# A nanobody against a YbjN domain protein

The surface this nanobody covers is a set of β-strands, with hydrophobic side chains in the middle and histidines and acidic residues around the rim. It belongs to a YbjN domain-containing protein from Planctomycetota. All structures and outcomes here come from computer prediction, and none has been confirmed by experiment.

Target: MAMTFAELVGRIAEIGCDFRASREHNEVVVAVPTTHYIDPHDNEKSLLLHVMLQEEGRMLRICVPEVYAIGEFEHRGAMCEAMLAANWRVRVASYILDESDGEVRVVSDTPLEDGVATSKQLSRTLTLVAWTVDQFDPVIREAGKSGTIDFKAIDEQVRSEAPGPRRRKSRSKRERRELADLIKAAGGVEGLRKLLEDNNL

Starting nanobody: QVQLVESGGGLVQPGGSLRLSCVDSRSILRIYWMNWYRQAPGKERELVAALNFYGNTNYADSVKGRFTISRDNAKNTVYLQMRDLKPEDTAVYYCNLWRKSDFNDDPWGQGTQVTVSS

Structure prediction before any mutation:
Amino acid sequence: MAMTFAELVGRIAEIGCDFRASREHNEVVVAVPTTHYIDPHDNEKSLLLHVMLQEEGRMLRICVPEVYAIGEFEHRGAMCEAMLAANWRVRVASYILDESDGEVRVVSDTPLEDGVATSKQLSRTLTLVAWTVDQFDPVIREAGKSGTIDFKAIDEQVRSEAPGPRRRKSRSKRERRELADLIKAAGGVEGLRKLLEDNNL
Amino acid sequence: QVQLVESGGGLVQPGGSLRLSCVDSRSILRIYWMNWYRQAPGKERELVAALNFYGNTNYADSVKGRFTISRDNAKNTVYLQMRDLKPEDTAVYYCNLWRKSDFNDDPWGQGTQVTVSS
């Protein structure tokens, strides 16, 4: 039995970040503030990280869609080279380009098969995806605008703390009956996971 | 504080059309999922149509090809265009708009009744 959506929600809830789960959209969304990157969809310094189970739970995807539209940049070749250089330096996240329409996204795809992702694995991956988009944005955007790739800036990735999922605000104002029941009954992530699996959630 | 108002429902004959509207007192530019749900008597609320701010849509199988979700940012309005209406579409229709910030604060409106009777 591959990882279930209900188990994914429980593992993310254990992280303690602010998130929204939707079975209808088959995703969990985590919002992360940024220092450099401005989301073109709402012009805010933040990212939406979309966490999805694919292939009936055998594949975990964490994704930031539409990070760039490459067609908006004069020096597309240099921009792509800068993104590949960033990929070389990052282990978990990758810039990818859809050449048919110019969409750039950042993804982390993890085969789970008959396993599950742990809350620590999820937390680390969410943090690394967000960090990648934010920290490389100035260099990648400049490469696209000027054709100049600042390899030294790419190499100078010294961080004492990376951006991560926003701390969860109070959920006491709003409580989904399903989630509230699971948290109360479980007393922790292991109990929550079992309860969700027992109820085929 | 926040008011979300659905309108455009009514009584219509099978095969007819209606356009539902959803107006939020806040700007819809910061909405990442725009959702339409419906609830028929004695049934659970179900997602009917959705549009995210990337432009992706999600439709229930029972309405594909007949319903279209769209938005008008200038009017701060989300629409559900319903065509070829059937008696099984009879329900109260609700919109629910999910904001990127304050995930806890996505109010429901009162809904708008759609009745398809032969």

Residues are numbered sequentially along each chain, without an antibody numbering scheme. Every replacement is in the binder, and each mutant is compared with the parent sequence, the best design up to that point.

## The three binding loops

What do Phe53→Gln, Lys100→Val and Phe103→Pro together mean for binding?

Prediction: greatly reduced binding. In the parent, Phe53 rests on the target's His41 and Leu48, Lys100 forms salt bridges with its Asp39 and Asp42, and Phe103 lies along its Asp18 to Arg20. The mutant has no reliable pose. Losing two rings and a charge at once may be too much.

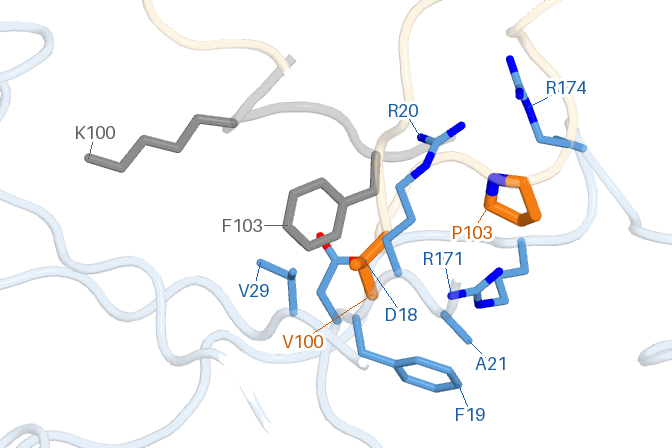
Lys100→Val and Phe103→Pro near target Asp18, Phe19, Arg20 and Val29, with old side chains gray, new ones orange and target residues blue. These views use one predicted model apiece and draw its polar contacts as dashes; a bond that most other predictions lack is treated as absent in the text.

How would you describe the impact of Leu29→Ser in CDR1?

Prediction: positive, most likely. Both side chains only graze the target's His41 and Asp42, so local contacts do not explain the gain. Elsewhere, Phe103 picks up target Leu48 and Lys100 makes a backbone hydrogen bond to target Arg166. Ser29 joins the parent sequence.

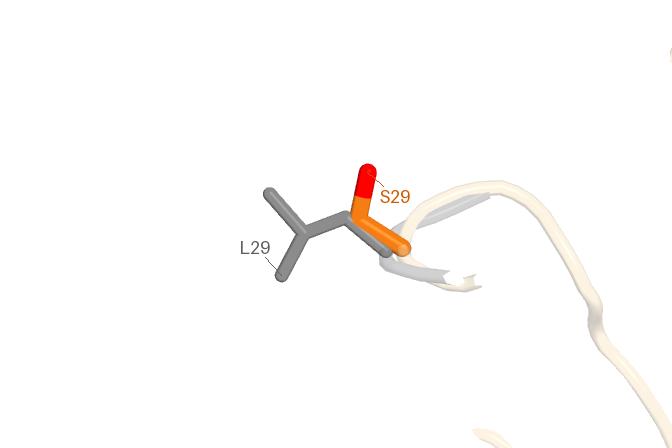
Leu29→Ser, with no target residue near enough to draw.

Suppose we swap in Arg30→Ser, Phe53→Tyr and Phe103→Tyr. Is that an upgrade?

Prediction: no, a downgrade. The pose shifts, and Ser30 cannot keep the arginine's salt bridge to target Glu44. Tyr53 gains a hydrogen bond to target Asp39 but leaves Leu48, while Tyr103 loses the target's Val29, Ala31 and Leu48. Any of these losses could contribute.

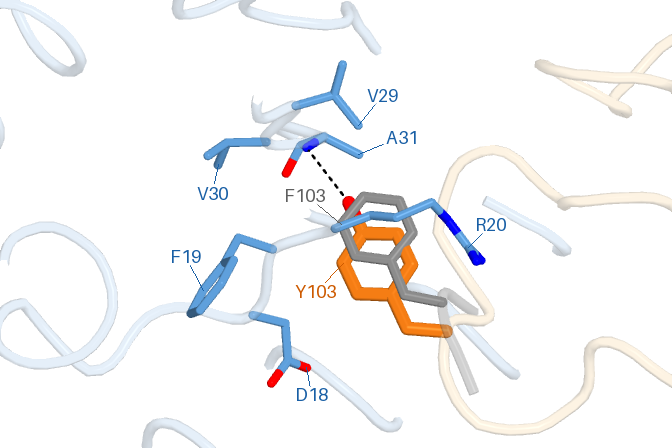
Phe103→Tyr beside target Asp18 to Arg20 and Val29 to Ala31.

With Asn58→Asp, Trp98→Gln and Asp105→Tyr, how does the binder fare?

Prediction: likely far worse than the parent, with no dependable pose. Asn58 hydrogen bonds to the target's Glu24 and His25, Trp98 covers its Arg20, Ser22 and His25, and Asp105 has no steady partner. An acid beside Glu24 and the missing indole are both plausible causes.

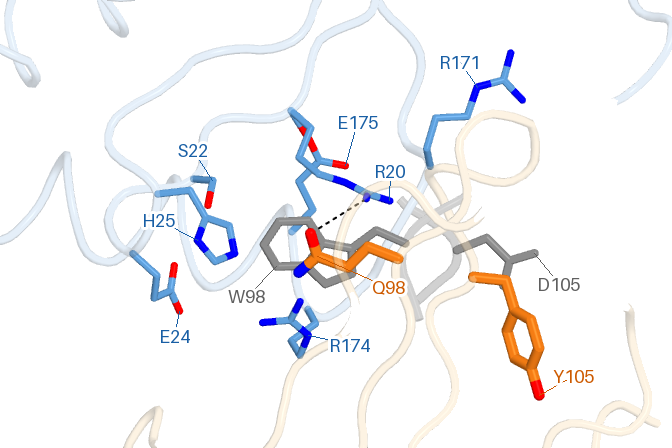
Trp98→Gln and Asp105→Tyr near target Arg20, Ser22, His25 and Arg174.

## CDR2 and the surface around target Pro65

Phe53→Tyr, Tyr54→Trp and Phe103→Tyr: gain, loss or wash?

Prediction: a gain. In a shifted pose, Tyr53 moves onto the target's Pro65 and Glu66, hydrogen bonding to the latter. Trp54 gives up target His41 and Glu66 to reach Met52, Cys63 and Arg105, stays on His50 and Pro65, and hydrogen bonds to Glu27. Tyr103 adds hydrogen bonds to target Asp18 and Phe19, and Arg30 trades target Glu44 for Asp39.

Both new tyrosines also appear in the weaker Ser30 mutant, which suggests that their value depends on having Trp54, Arg30 or both. All three replacements carry forward.

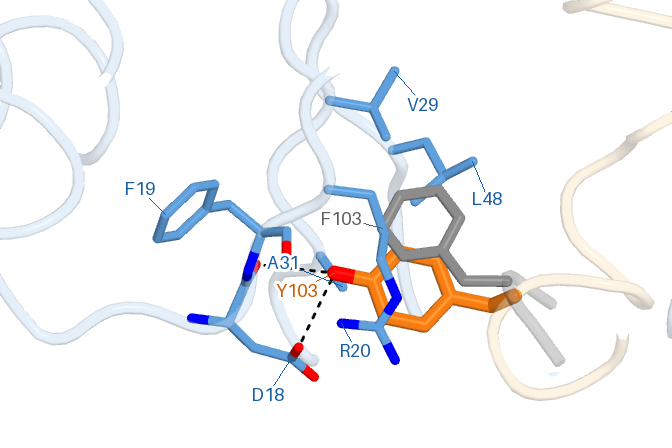
Phe103→Tyr against target Asp18, Phe19, Arg20, Ala31 and Leu48.

If we want tighter binding, is a mutant with Tyr53→Phe, Trp54→Arg and Asn58→Lys worth making?

Prediction: no, it probably binds far worse. No credible pose emerges. Phe53 lacks the hydroxyl for target Glu66, and Lys58 alters a contact with target Glu24. Arg54 would put a positive charge where the indole meets target Met52 and Arg105, a likely mismatch, though it is not tested alone.

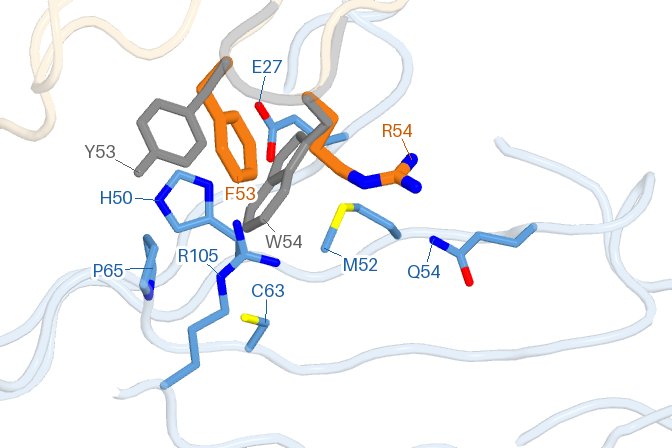
Trp54→Arg and Tyr53→Phe near target Glu27, His50, Met52, Pro65 and Arg105.

## CDR1 and its neighbours

What does Asn35→Asp do to binding?

Prediction: binding is essentially unaltered. The similarly sized aspartate keeps the hydrogen bond to target His25, although it brings a like charge near target Glu24 and Arg30 loses its bridge to target Asp39. The parent keeps Asn35.

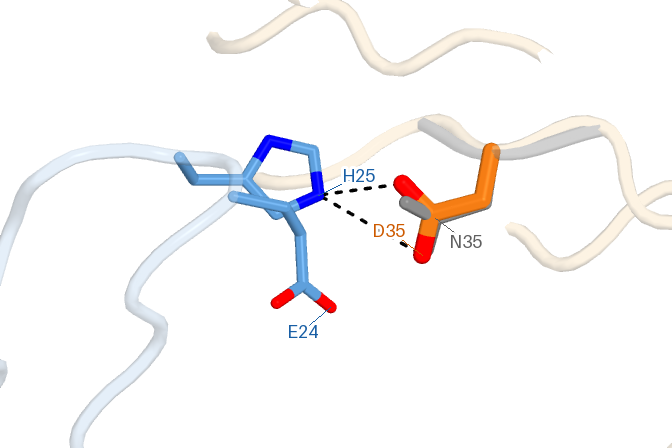
Asn35→Asp beside target Glu24 and His25.

How would you rate the effect of Tyr32→Gln?

Prediction: strongly negative, most likely. Tyr32 lies against the target's Leu48 and His50, and without it this mutant has no convincing pose. A flexible, polar amide may be a poor partner for that leucine.

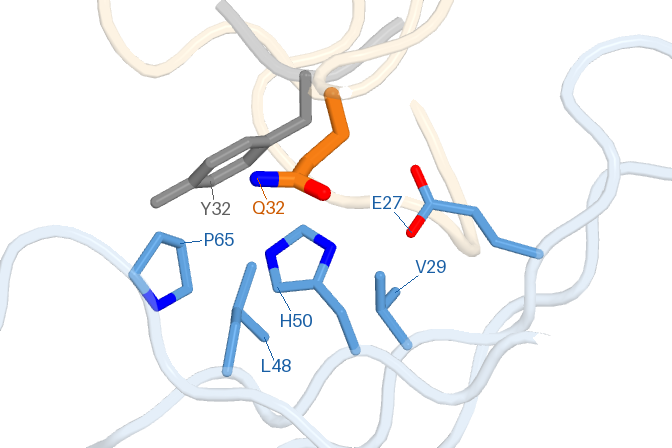
Tyr32→Gln near target Val29, Leu48 and His50.

Say we introduce Arg30→Asn, Met34→Thr and Trp54→Ile. Have we improved the binder?

Prediction: no, this is a large downgrade. Asn30 loses the arginine's salt bridges to target Asp39 and Glu66, and Thr34 loses a backbone hydrogen bond to target His25. Ile54 reaches only target Pro65 and Glu66. As the pose shifts, Trp33 also leaves target Arg20, Ser22 and Val29, so the damage looks widely spread.

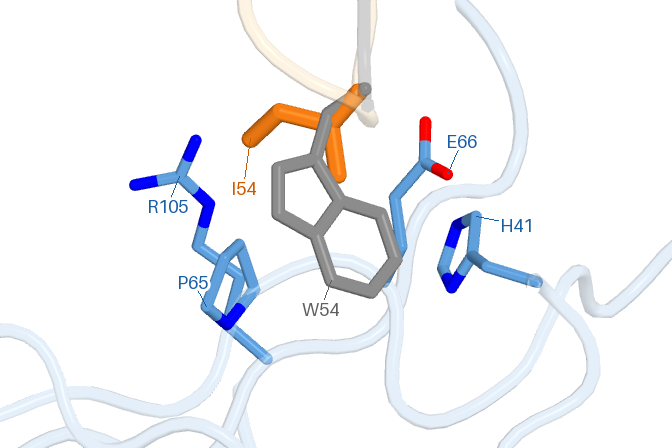
Trp54→Ile near target His41, Pro65, Glu66 and Arg105.

How does a binder carrying Leu51→Tyr, Trp54→Tyr and Tyr103→Phe compare with the parent?

Prediction: likely worse. Position 51 has little contact either way. Tyr54 returns to its old partners, giving up target Glu27, Met52, Cys63 and Arg105, and Phe103 loses the hydrogen bonds to target Asp18 and Phe19. Arg30 swings back to target Glu44, so the binder seems to be slipping toward its earlier pose.

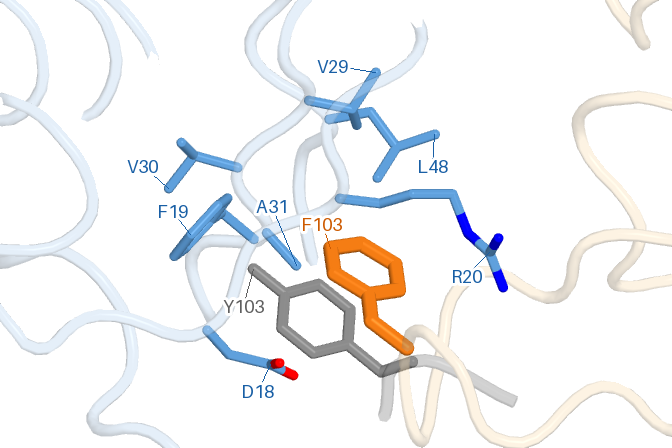
Tyr103→Phe beside target Asp18 to Arg20, Val29, Ala31 and Leu48.

Do Arg30→Tyr, Leu51→Ile and Trp98→Phe add up to a gain, a loss or a wash?

Prediction: a heavy loss, with no trustworthy pose. Tyrosine cannot supply Arg30's charge to target Asp39 and Glu66, and phenylalanine offers less surface than Trp98, which now covers target Val29 and Leu48. Leu51 only brushes target His25, making it the least obvious suspect.

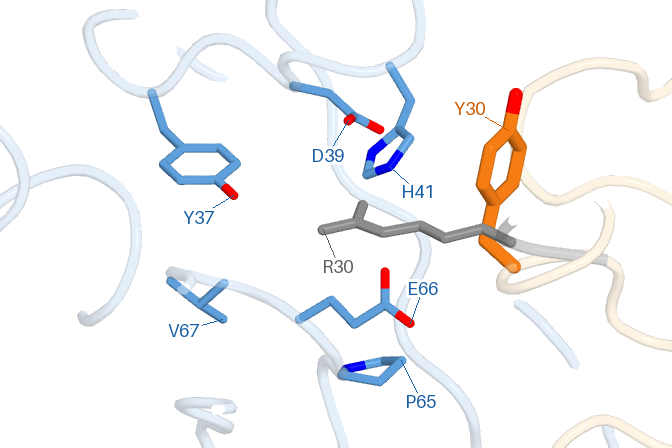
Arg30→Tyr near target Asp39, His41, Pro65 and Glu66.

Is Asn35→Tyr worth synthesizing for tighter binding?

Prediction: no, it probably binds much worse. Tyr35 keeps a hydrogen bond to target His25 and adds one to Ser22. However, Met34 loses its backbone bond to that histidine, and Arg30 loses contacts with target Asp39 and Glu66. Since aspartate is tolerated here, the ring's bulk may be displacing the loop.

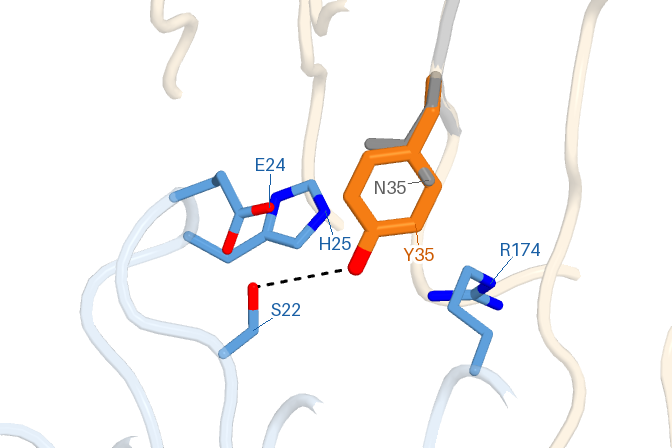
Asn35→Tyr beside target Ser22, Glu24 and His25.

## CDR3 and the strand around target Phe19

What is the consequence of Asn104→Arg for binding?

Prediction: little or no change. A hydrogen bond to target Arg20 gives way to a salt bridge with target Asp18, and the binder's Asp106 pairs with Arg20. Meanwhile Arg30 loses its bonds to target Asp39 and His41, so gains and losses may cancel. Asn104 stays.

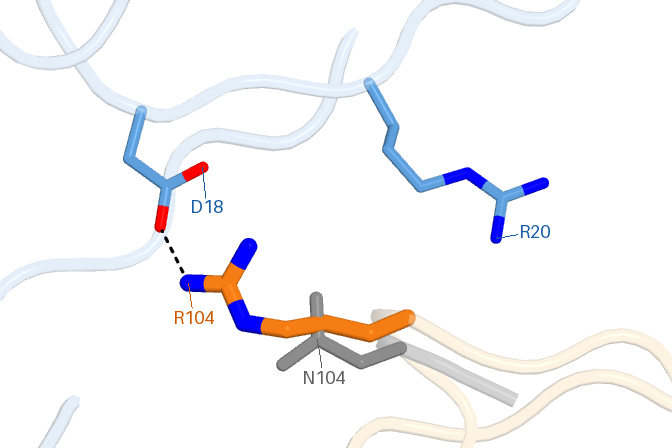
Asn104→Arg beside target Asp18 and Arg20.

What impact do you expect from Tyr53→Ser, Lys100→Ser and Tyr103→Ile?

Prediction: very negative, most likely. The mutant finds no reliable pose. It lacks the ring on target Pro65, the charge for target Asp39 and Asp42, and the ring along target Phe19, and we cannot separate their effects.

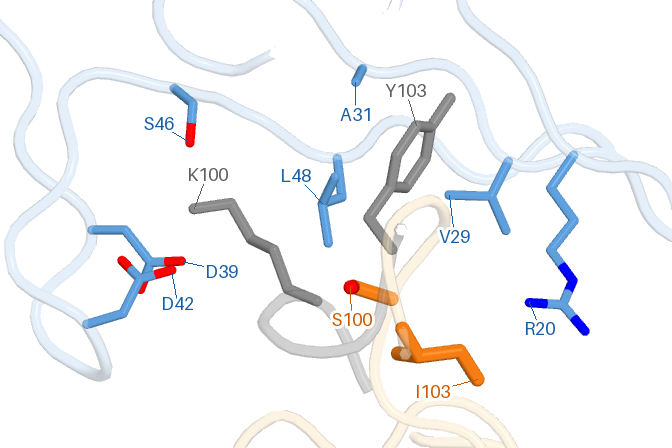
Tyr103→Ile and Lys100→Ser near target Arg20, Val29, Asp39, Asp42 and Leu48.

Suppose we try Tyr32→Thr, Tyr103→Trp and Asp105→Ser. Is that a step up?

Prediction: yes, an upgrade. Trp103 keeps hydrogen bonds to target Asp18 and Arg20 and extends its packing to target Val29 and Val30. Thr32 leaves target His50 but holds Leu48, perhaps through the methyl group that glutamine lacks. Position 105 still has no steady contact. The larger indole is an appealing explanation, but the three replacements are only tested together, and all enter the parent sequence.

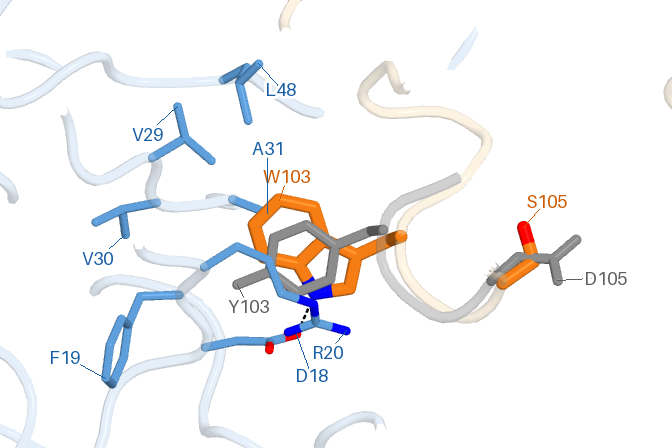
Tyr103→Trp and Asp105→Ser, with target Asp18 to Arg20, Val29 to Ala31 and Leu48.

## Position 53 and the target's Glu66

Were the binder to carry Tyr53→Arg, how would it fare?

Prediction: likely far worse than the parent. Tyr53 both packs against target Pro65 and hydrogen bonds to Glu66. Arginine could in principle pair with that glutamate, yet no credible pose forms, suggesting that charge cannot substitute for the ring.

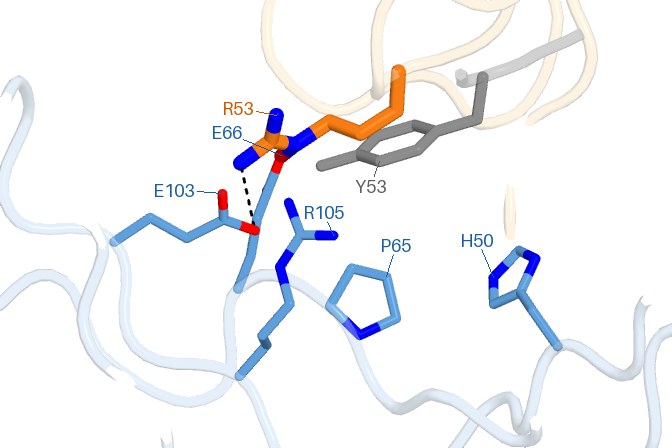
Tyr53→Arg near target His50, Pro65, Glu66 and Arg105.

Arg30→Leu, Leu51→Pro and Tyr53→Trp: gain, loss or wash?

Prediction: a large loss. Leu30 keeps target His41 but loses the hydrogen bond to the target's Pro65 backbone. Pro51 gains a backbone bond to target His25 while Asn52 loses its hold there. Trp53 moves onto target His50, Met52, Cys63 and Arg105, and takes over Trp54's bond to Glu27. The two indoles may be competing for one site.

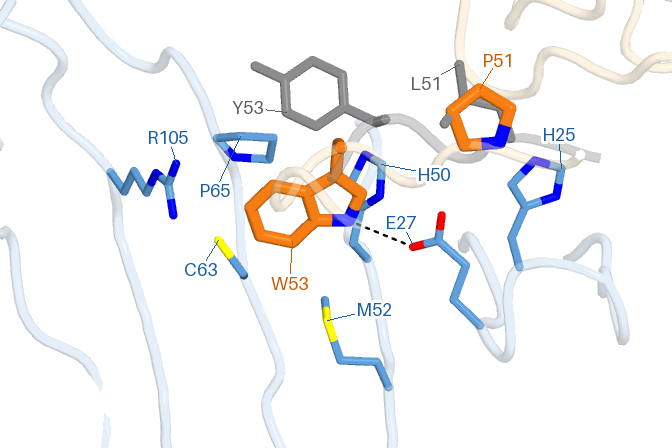
Tyr53→Trp and Leu51→Pro near target His25, Glu27, His50, Met52 and Arg105.

## The whole interface

The best design carries Leu29→Ser, Tyr32→Thr, Phe53→Tyr, Tyr54→Trp, Phe103→Trp and Asp105→Ser. It is predicted to bind far better than the starting nanobody, with a confidently modelled interface.

Final nanobody: QVQLVESGGGLVQPGGSLRLSCVDSRSISRITWMNWYRQAPGKERELVAALNYWGNTNYADSVKGRFTISRDNAKNTVYLQMRDLKPEDTAVYYCNLWRKSDWNSDPWGQGTQVTVSS

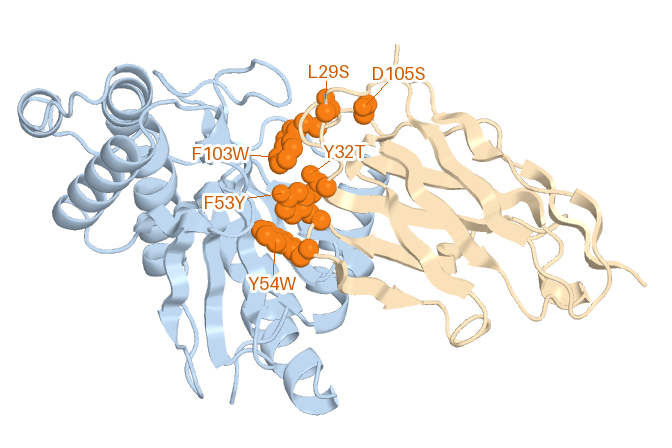
The final complex, with the target pale blue, the binder pale orange and side chains that differ from the start as orange spheres.

The predictions favor large aromatic side chains at two sites: Trp54 against the target's His50, Met52 and Cys63, and Trp103 across its Asp18 to Arg20 and Val29 to Ala31. Between them, Trp33 and Trp98 cover target Arg20 and Val29, and Thr32 meets Leu48. At the rim, the favored arrangement has Tyr53 on target Pro65 and Glu66, Lys100 facing Asp39 and Asp42, Arg30 by His41, and a compact hydrogen-bonding residue at 35 for His25. Serine is preferred to leucine at 29.

The clearest things to avoid, each predicted to be very costly alone, are glutamine at 32, tyrosine at 35 and arginine at 53. Mutants that replace Arg30, Trp54, Trp98 or Lys100 also fare worse, though always with other changes present. An extra hydrogen bond or salt bridge does not by itself promise better predicted binding, so check what the neighbouring residues give up for it.